# Side-chain replacements in a minibinder against a Gordonia LuxR family regulator

The target is a LuxR family transcriptional regulator from Gordonia, possibly a single domain of the protein. The binding site is mostly helical, with hydrophobic side chains set among arginines and a threonine-bearing loop alongside.

Target sequence: MTNAIVREHYSSPVLSDREVDVLVRWVADRPMREIARDLFITDATVRTHLVRIRGKYRAAGRPATTKIALLVRAIEDGYTTINEIAASVGRANAPAAQPCDGAVRRPGRLAG

Starting 85-residue minibinder: SKSLKEKFEEEAERISFDFEVNASEVAEDKEKLKKEFDKLEKRAEKFRKKLKKSGVSEEEKKELNEILEEGESVKKAYEKKYINP

The predicted pose of the binder on its target:
């Protein structure tokens, strides 16, 4: 369980299981309707969970006012990892959009 | 039940969240993005008018306005990127 390790380092808000399910899908850039369908709740309920999650982070002195900021919080607190997010986004955007599409030098790749 | 400040805070968080979320969902459709920002600006303006007439403290008003300003900074970034690059 990766959550326990991260929690000792940060003042982590207490998120319910439902809130975690919403959070990890949201920061993986899933559309809100897809999150709602997967979890058998409404779009409005997904929004309420996300507003509540952001409020909990603000109350803990660690505000997260953008999706990217919220992603950082989720990783810091062990609710997800960069590898899990990359895998989730890769499945959703199958053709080559998942790897960084900038001109990045990598071992074993021709300069281009 | 809920205090006056808590009711305002919940609405401010919701408005700020909607600046981020609604913009991201329609960012590539310039007309839809403008419409969402117009709606959200009207909601934010109504919120500020209610807040001004309320009995919450000046420090609480400052905190609540900061929440809205966070959402409005997201709007500015999206406007620069998708509407007025």

The binder meets the site with its first and third helices. Each variant is compared with the parent sequence, meaning the best design up to that point. All structures and binding outcomes here are computational estimates, and none has been measured.

## 1. Phe17Tyr

Computed binding goes down sharply with Phe17Tyr. In the parent, Phe17 of the first helix nestles among the target's Trp26, Met32, Arg47, Leu50, Val51 and Arg54. The variant cannot be placed reliably, suggesting that this largely hydrophobic pocket accommodates an added hydroxyl poorly.

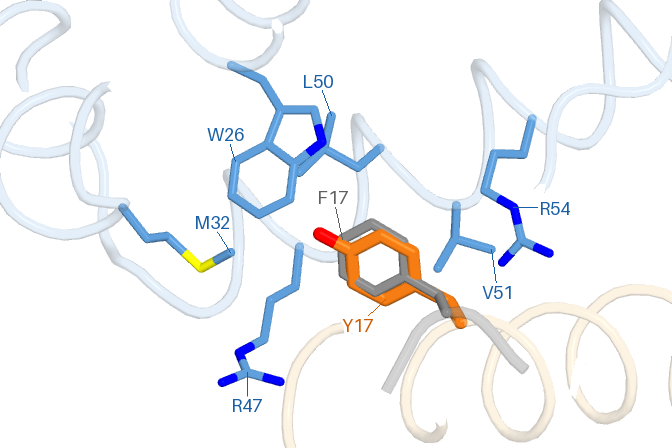
Phe17Tyr beside target Trp26, Met32, Arg47, Leu50, Val51 and Arg54, with the old side chain gray, the new one orange and target residues blue. The close-ups each come from a single predicted structure, whose polar contacts are dashed; some don't hold up in repeat predictions, and the text doesn't count them.

## 2. Asp18Trp

Asp18Trp is strongly disfavored by the calculation. Asp18 forms a salt bridge with target Arg47, and with tryptophan no dependable complex emerges. Lost charge, added bulk or both could be responsible.

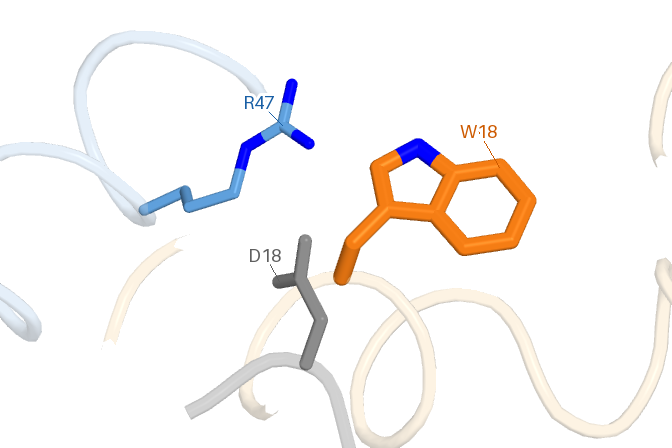
Asp18Trp with target Arg47.

## 3. Glu70Ala

Glu70Ala leaves predicted binding about the same. On the third helix, alanine keeps the contact with target Thr65 but gives up the salt bridge to Arg58, while binder Lys2 comes near the like-charged target Arg52. That bridge appears dispensable here, and the parent is retained.

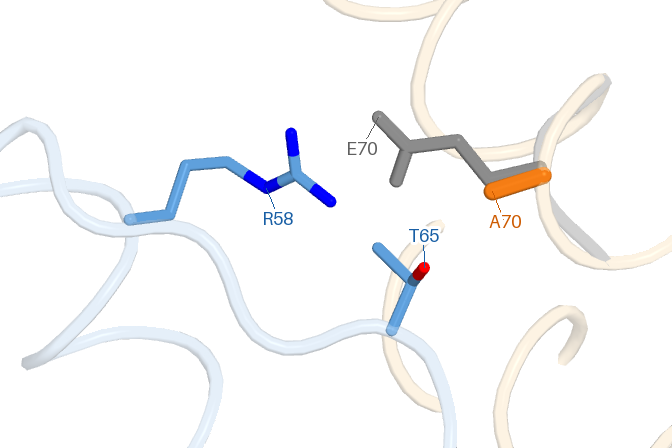
Glu70Ala with target Arg58 and Thr65.

## 4. Val74Ile

The calculation is essentially indifferent to Val74Ile. Valine, on the third helix, only grazes target Thr66, whereas the longer isoleucine rests against it. The fuller contact brings no evident gain, so valine stays.

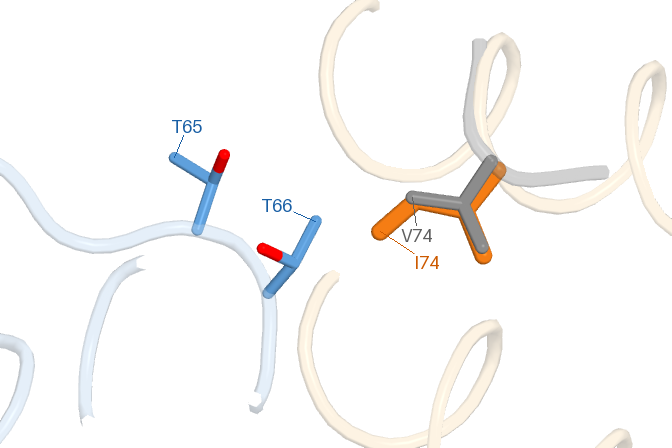
Val74Ile with target Thr65 and Thr66.

## 5. Phe17Trp

Phe17Trp is predicted to weaken binding greatly. The phenyl ring's fit between target Trp26, Leu50 and their neighbors gives way to an uncertain pose. The indole is probably too large for the pocket.

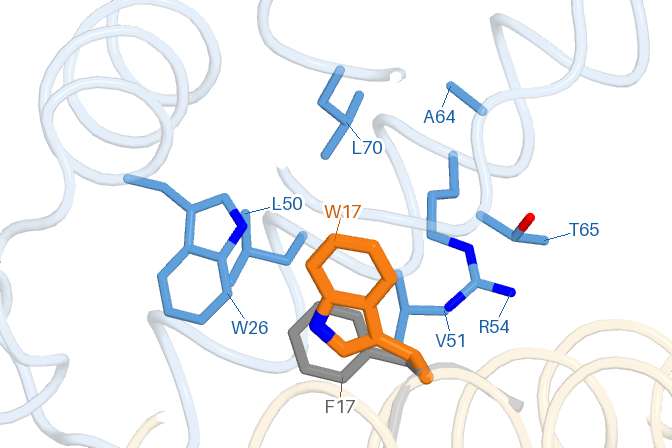
Phe17Trp with target Trp26, Leu50, Val51, Arg54 and nearby residues.

## 6. Glu13Gly

Glu13Gly underperforms badly in silico. Glu13 lies against target Val51 and pairs with Arg58; glycine only brushes Val51, and a new bridge from binder Glu70 to target Arg54 does not compensate. Glycine may also destabilize the first helix.

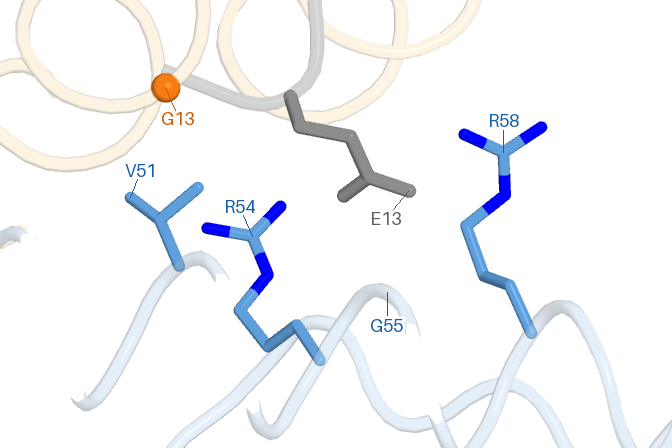
Glu13Gly with target Val51, Arg54, Gly55 and Arg58.

## 7. Ile67Asp

The Ile67Asp variant is predicted to bind far more weakly. On the third helix, nonpolar contact with target Arg58 becomes a salt bridge, while binder Glu20 loses its hold on target Thr66 and the Lys67 backbone. Hydrophobic support seems to matter more here than another charge pair.

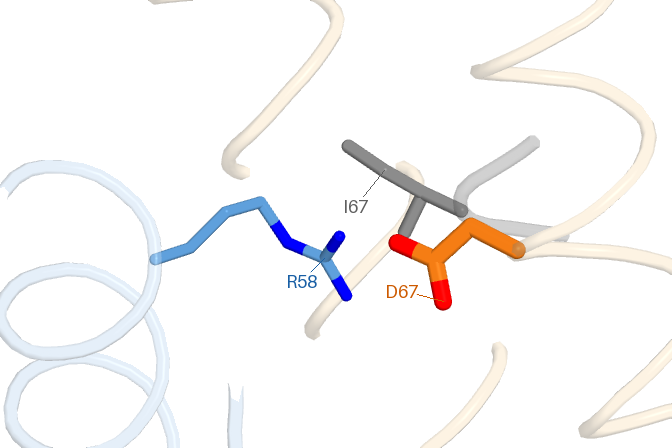
Ile67Asp with target Arg58.

## 8. Glu70Arg

With Glu70Arg, computed binding goes down. Contact with target Thr65 survives, but the bridge to Arg58 is replaced by two positive charges close together. Since alanine is tolerated, repulsion is a likelier cause than the missing bridge.

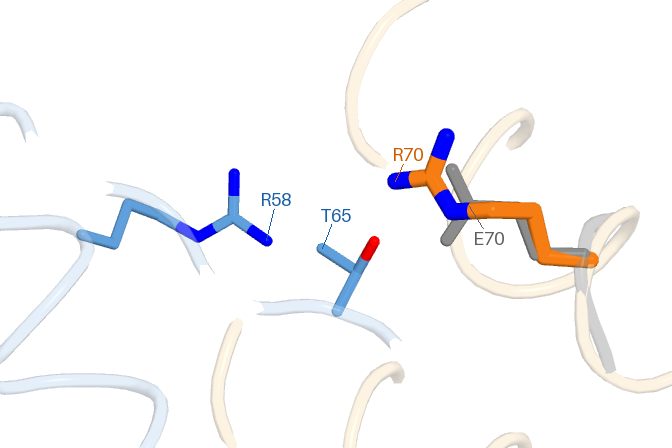
Glu70Arg with target Arg58 and Thr65, the parent superimposed on the variant's pose.

## 9. Phe17Ala

The calculation heavily disfavors Phe17Ala. Of the pocket residues that surround the ring, alanine reaches only target Arg54. A methyl group presumably leaves most of the hydrophobic surface uncovered.

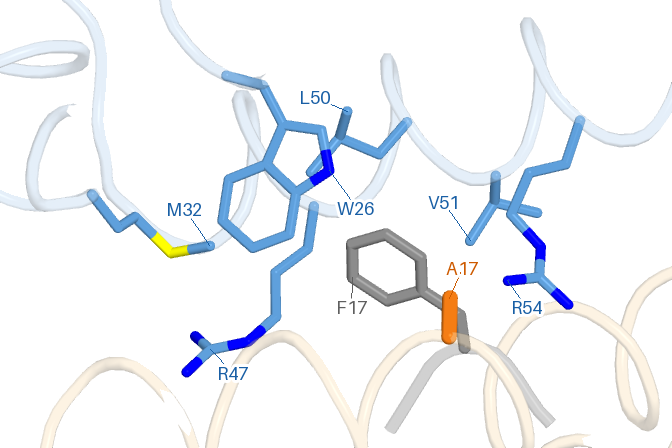
Phe17Ala with target Trp26, Met32, Arg47, Leu50, Val51 and Arg54.

## 10. Phe17Glu

Phe17Glu sends computed binding steeply down. No trustworthy arrangement replaces the ring's contacts. Although target Arg47 and Arg54 flank the pocket, burying a carboxylate beside Leu50 and Val51 is likely to be costly.

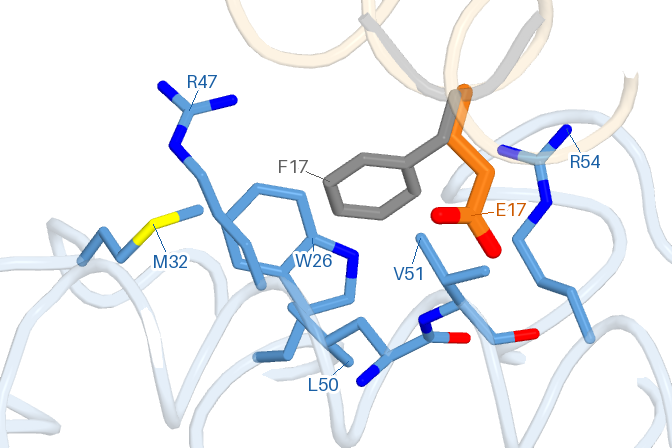
Phe17Glu overlaid on the parent's pose, with target Trp26, Met32, Arg47, Leu50, Val51 and Arg54.

## 11. Glu20Tyr

Glu20Tyr is predicted to strengthen binding. Like glutamate, tyrosine at this first-helix position touches target Thr66 and hydrogen-bonds to the Lys67 backbone. Elsewhere, binder Arg14 gains a hydrogen bond to target Thr48, and binder Glu70 leaves Thr65. The ring may offer the loop a broader, firmer surface, though the contacts do not settle the cause. This variant becomes the parent sequence.

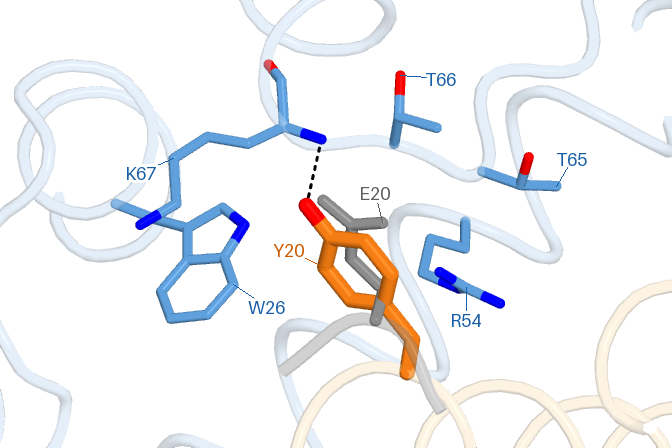
Glu20Tyr with target Trp26, Arg54, Thr65, Thr66 and Lys67.

## 12. Val21Ser

Val21Ser underperforms the new parent by a wide margin in silico. Valine, a helical turn from Phe17, lies against target Trp26 and Met32; serine instead hydrogen-bonds to Arg47. Binder Glu70 regains target Thr65, but Glu13 slips off Val51. The polar bond appears a poor exchange for hydrophobic cover at the pocket's rim.

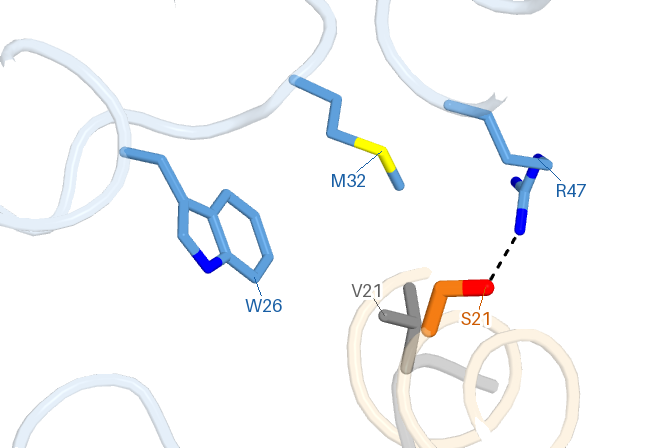
Val21Ser with target Trp26, Met32 and Arg47.

## 13. Glu9Asp

Glu9Asp is favored by the calculation. Glu9, early in the first helix, makes only glancing contact with target Arg58, and the shorter aspartate has no persistent partner. The contacts do not explain the gain. The parent sequence now carries both Asp9 and Tyr20.

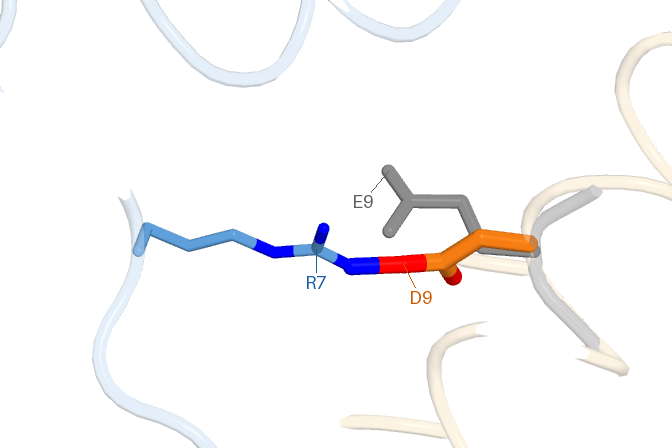
Glu9Asp with target Arg7, the parent superimposed on the variant's pose.

## 14. Glu70Val

Predicted binding is much weaker with Glu70Val. The bridge to target Arg58 is no longer possible, and the binder's placement becomes uncertain. Alanine's tolerance argues against blaming the bridge alone, although that result comes from an earlier parent. Valine's branched side chain may suit the helix poorly.

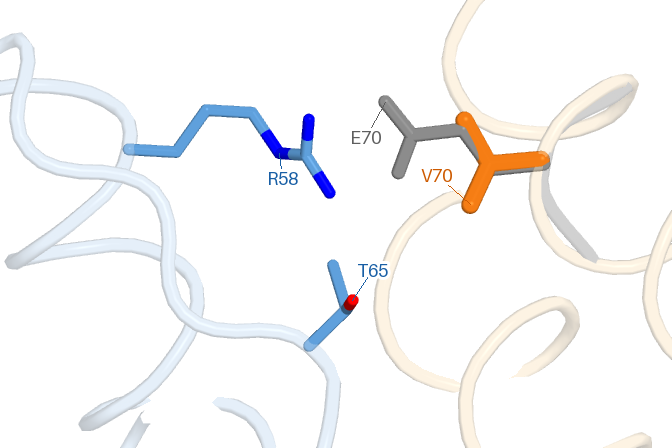
Glu70Val overlaid on the parent's pose, with target Arg58 and Thr65.

## 15. Phe17His

Computed binding falls a long way with Phe17His. The model finds no convincing pose once imidazole replaces the phenyl ring in the target's pocket. Aromaticity alone seems insufficient when the ring is smaller and more polar.

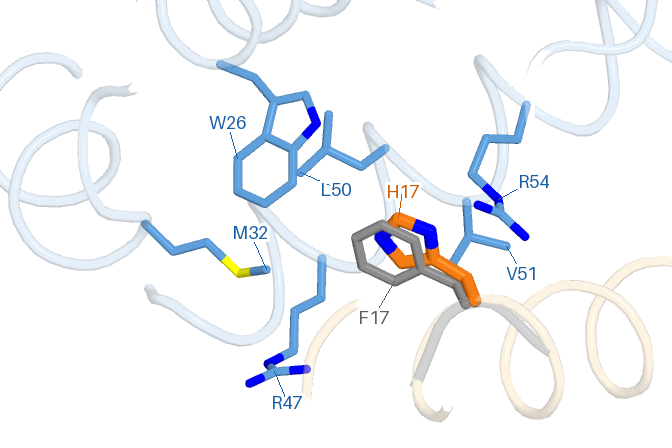
Phe17His overlaid on the parent's pose, with target Trp26, Met32, Arg47, Leu50, Val51 and Arg54.

## 16. Glu10Asp

The Glu10Asp variant is predicted to bind more weakly. Glu10, on the first helix, lies along target Arg52 and forms a salt bridge with it, whereas aspartate merely skims Val51. The charge is unchanged, so the shorter reach is the probable cause.

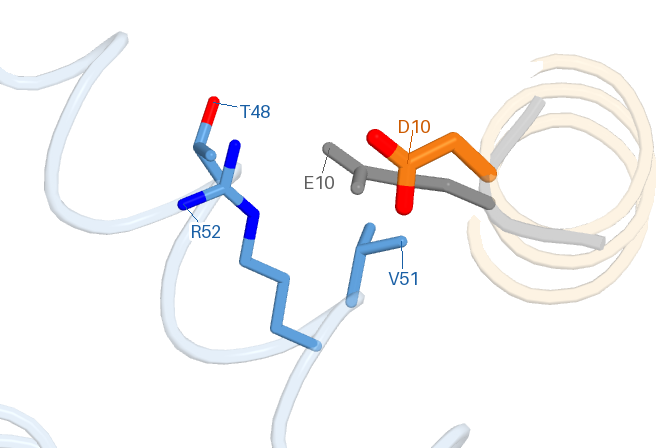
Glu10Asp with target Thr48, Val51 and Arg52.

## 17. Phe17Leu

Phe17Leu is markedly disfavored in the calculation. Leucine retains only target Leu50 and Arg54 from the ring's surroundings. Binder Tyr20 moves from target Thr66 and Lys67 to Trp26, binder Asn22 hydrogen-bonds to target Arg47, and binder Glu13 loses Val51. The rearrangement suggests that hydrophobicity without the ring's shape cannot seat the helix in the same way.

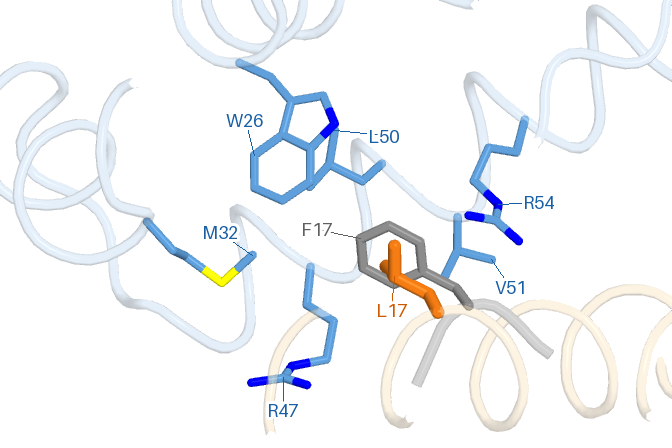
Phe17Leu with target Trp26, Met32, Arg47, Leu50, Val51 and Arg54.

## 18. Ser3Glu

Computed binding holds roughly steady with Ser3Glu. Neither residue, in the binder's N-terminal loop, makes lasting contact with the target, which fits the neutral result. The replacement is not carried forward.

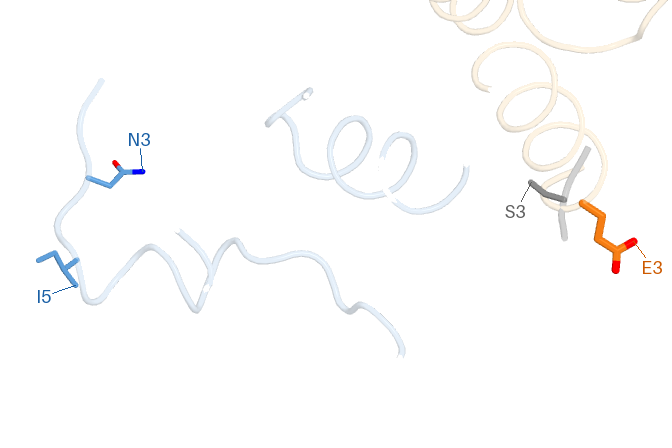
Ser3Glu with target Asn3 and Ile5.

## 19. Phe17Gln

Phe17Gln is predicted to weaken binding severely. Glutamine trades the ring's packing for a hydrogen bond to the backbone of target Arg47. Binder Glu10 picks up target Val51, but Glu13 loses Gly55 and Tyr20 lets go of Thr66 and Lys67. A flexible amide seems unable to anchor the helix.

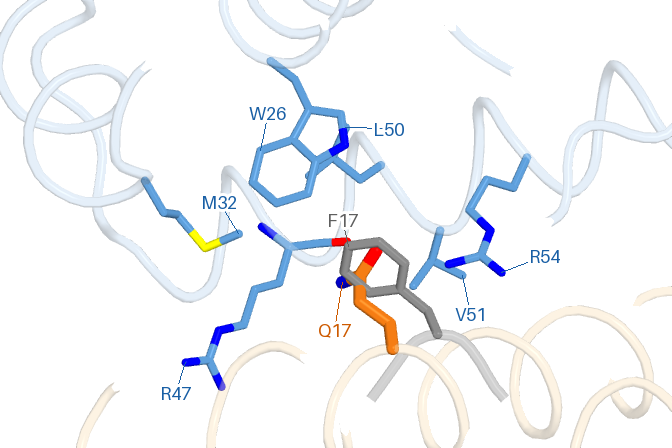
Phe17Gln with target Trp26, Met32, Arg47, Leu50, Val51 and Arg54.

## The final design and what the target favors

The best design overall is variant 13, combining Glu20Tyr and Glu9Asp. It far outperforms the starting binder in silico, and its interface is modelled with confidence.

Final sequence: SKSLKEKFDEEAERISFDFYVNASEVAEDKEKLKKEFDKLEKRAEKFRKKLKKSGVSEEEKKELNEILEEGESVKKAYEKKYINP

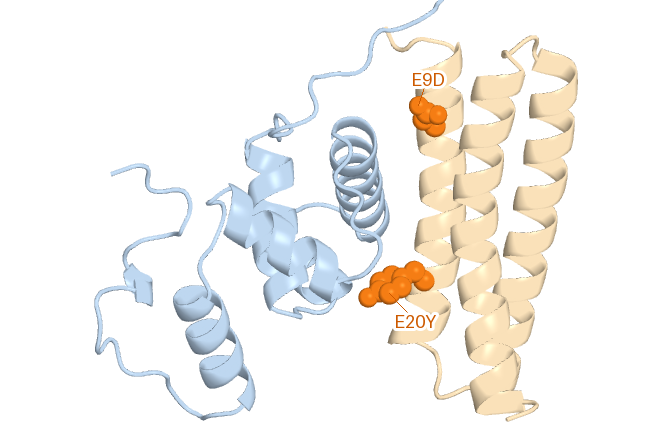
The final complex, with the target pale blue, the binder pale orange and the Asp9 and Tyr20 side chains as orange spheres.

Above all, the predictions favor phenylalanine at binder position 17, in the pocket formed by target Trp26, Met32, Arg47, Leu50, Val51 and Arg54. Every alternative tried, whether larger, smaller or more polar, fares far worse. Around this anchor they favor nonpolar Val21 against target Met32, Ile67 against target Arg58, and Tyr20 reaching the target's Thr66 and Lys67 backbone.

Acidic side chains on the first helix complement the target's arginines: Glu10 meets Arg52, Glu13 meets Arg54 and Arg58, and Asp18 meets Arg47. Binder Arg14 adds contacts with target Thr48 and Val51, though its importance is untested. Aspartate is preferred to glutamate at binder position 9, for no evident structural reason, while the replacements tried at 3 and 74 make little difference.

The calculations argue against shortening binder Glu10, putting glycine at 13 or tryptophan at 18, and trading the nonpolar contacts at 21 or 67 for polar ones. At binder position 70 they accept glutamate or, in the starting design, alanine, but disfavor arginine and valine.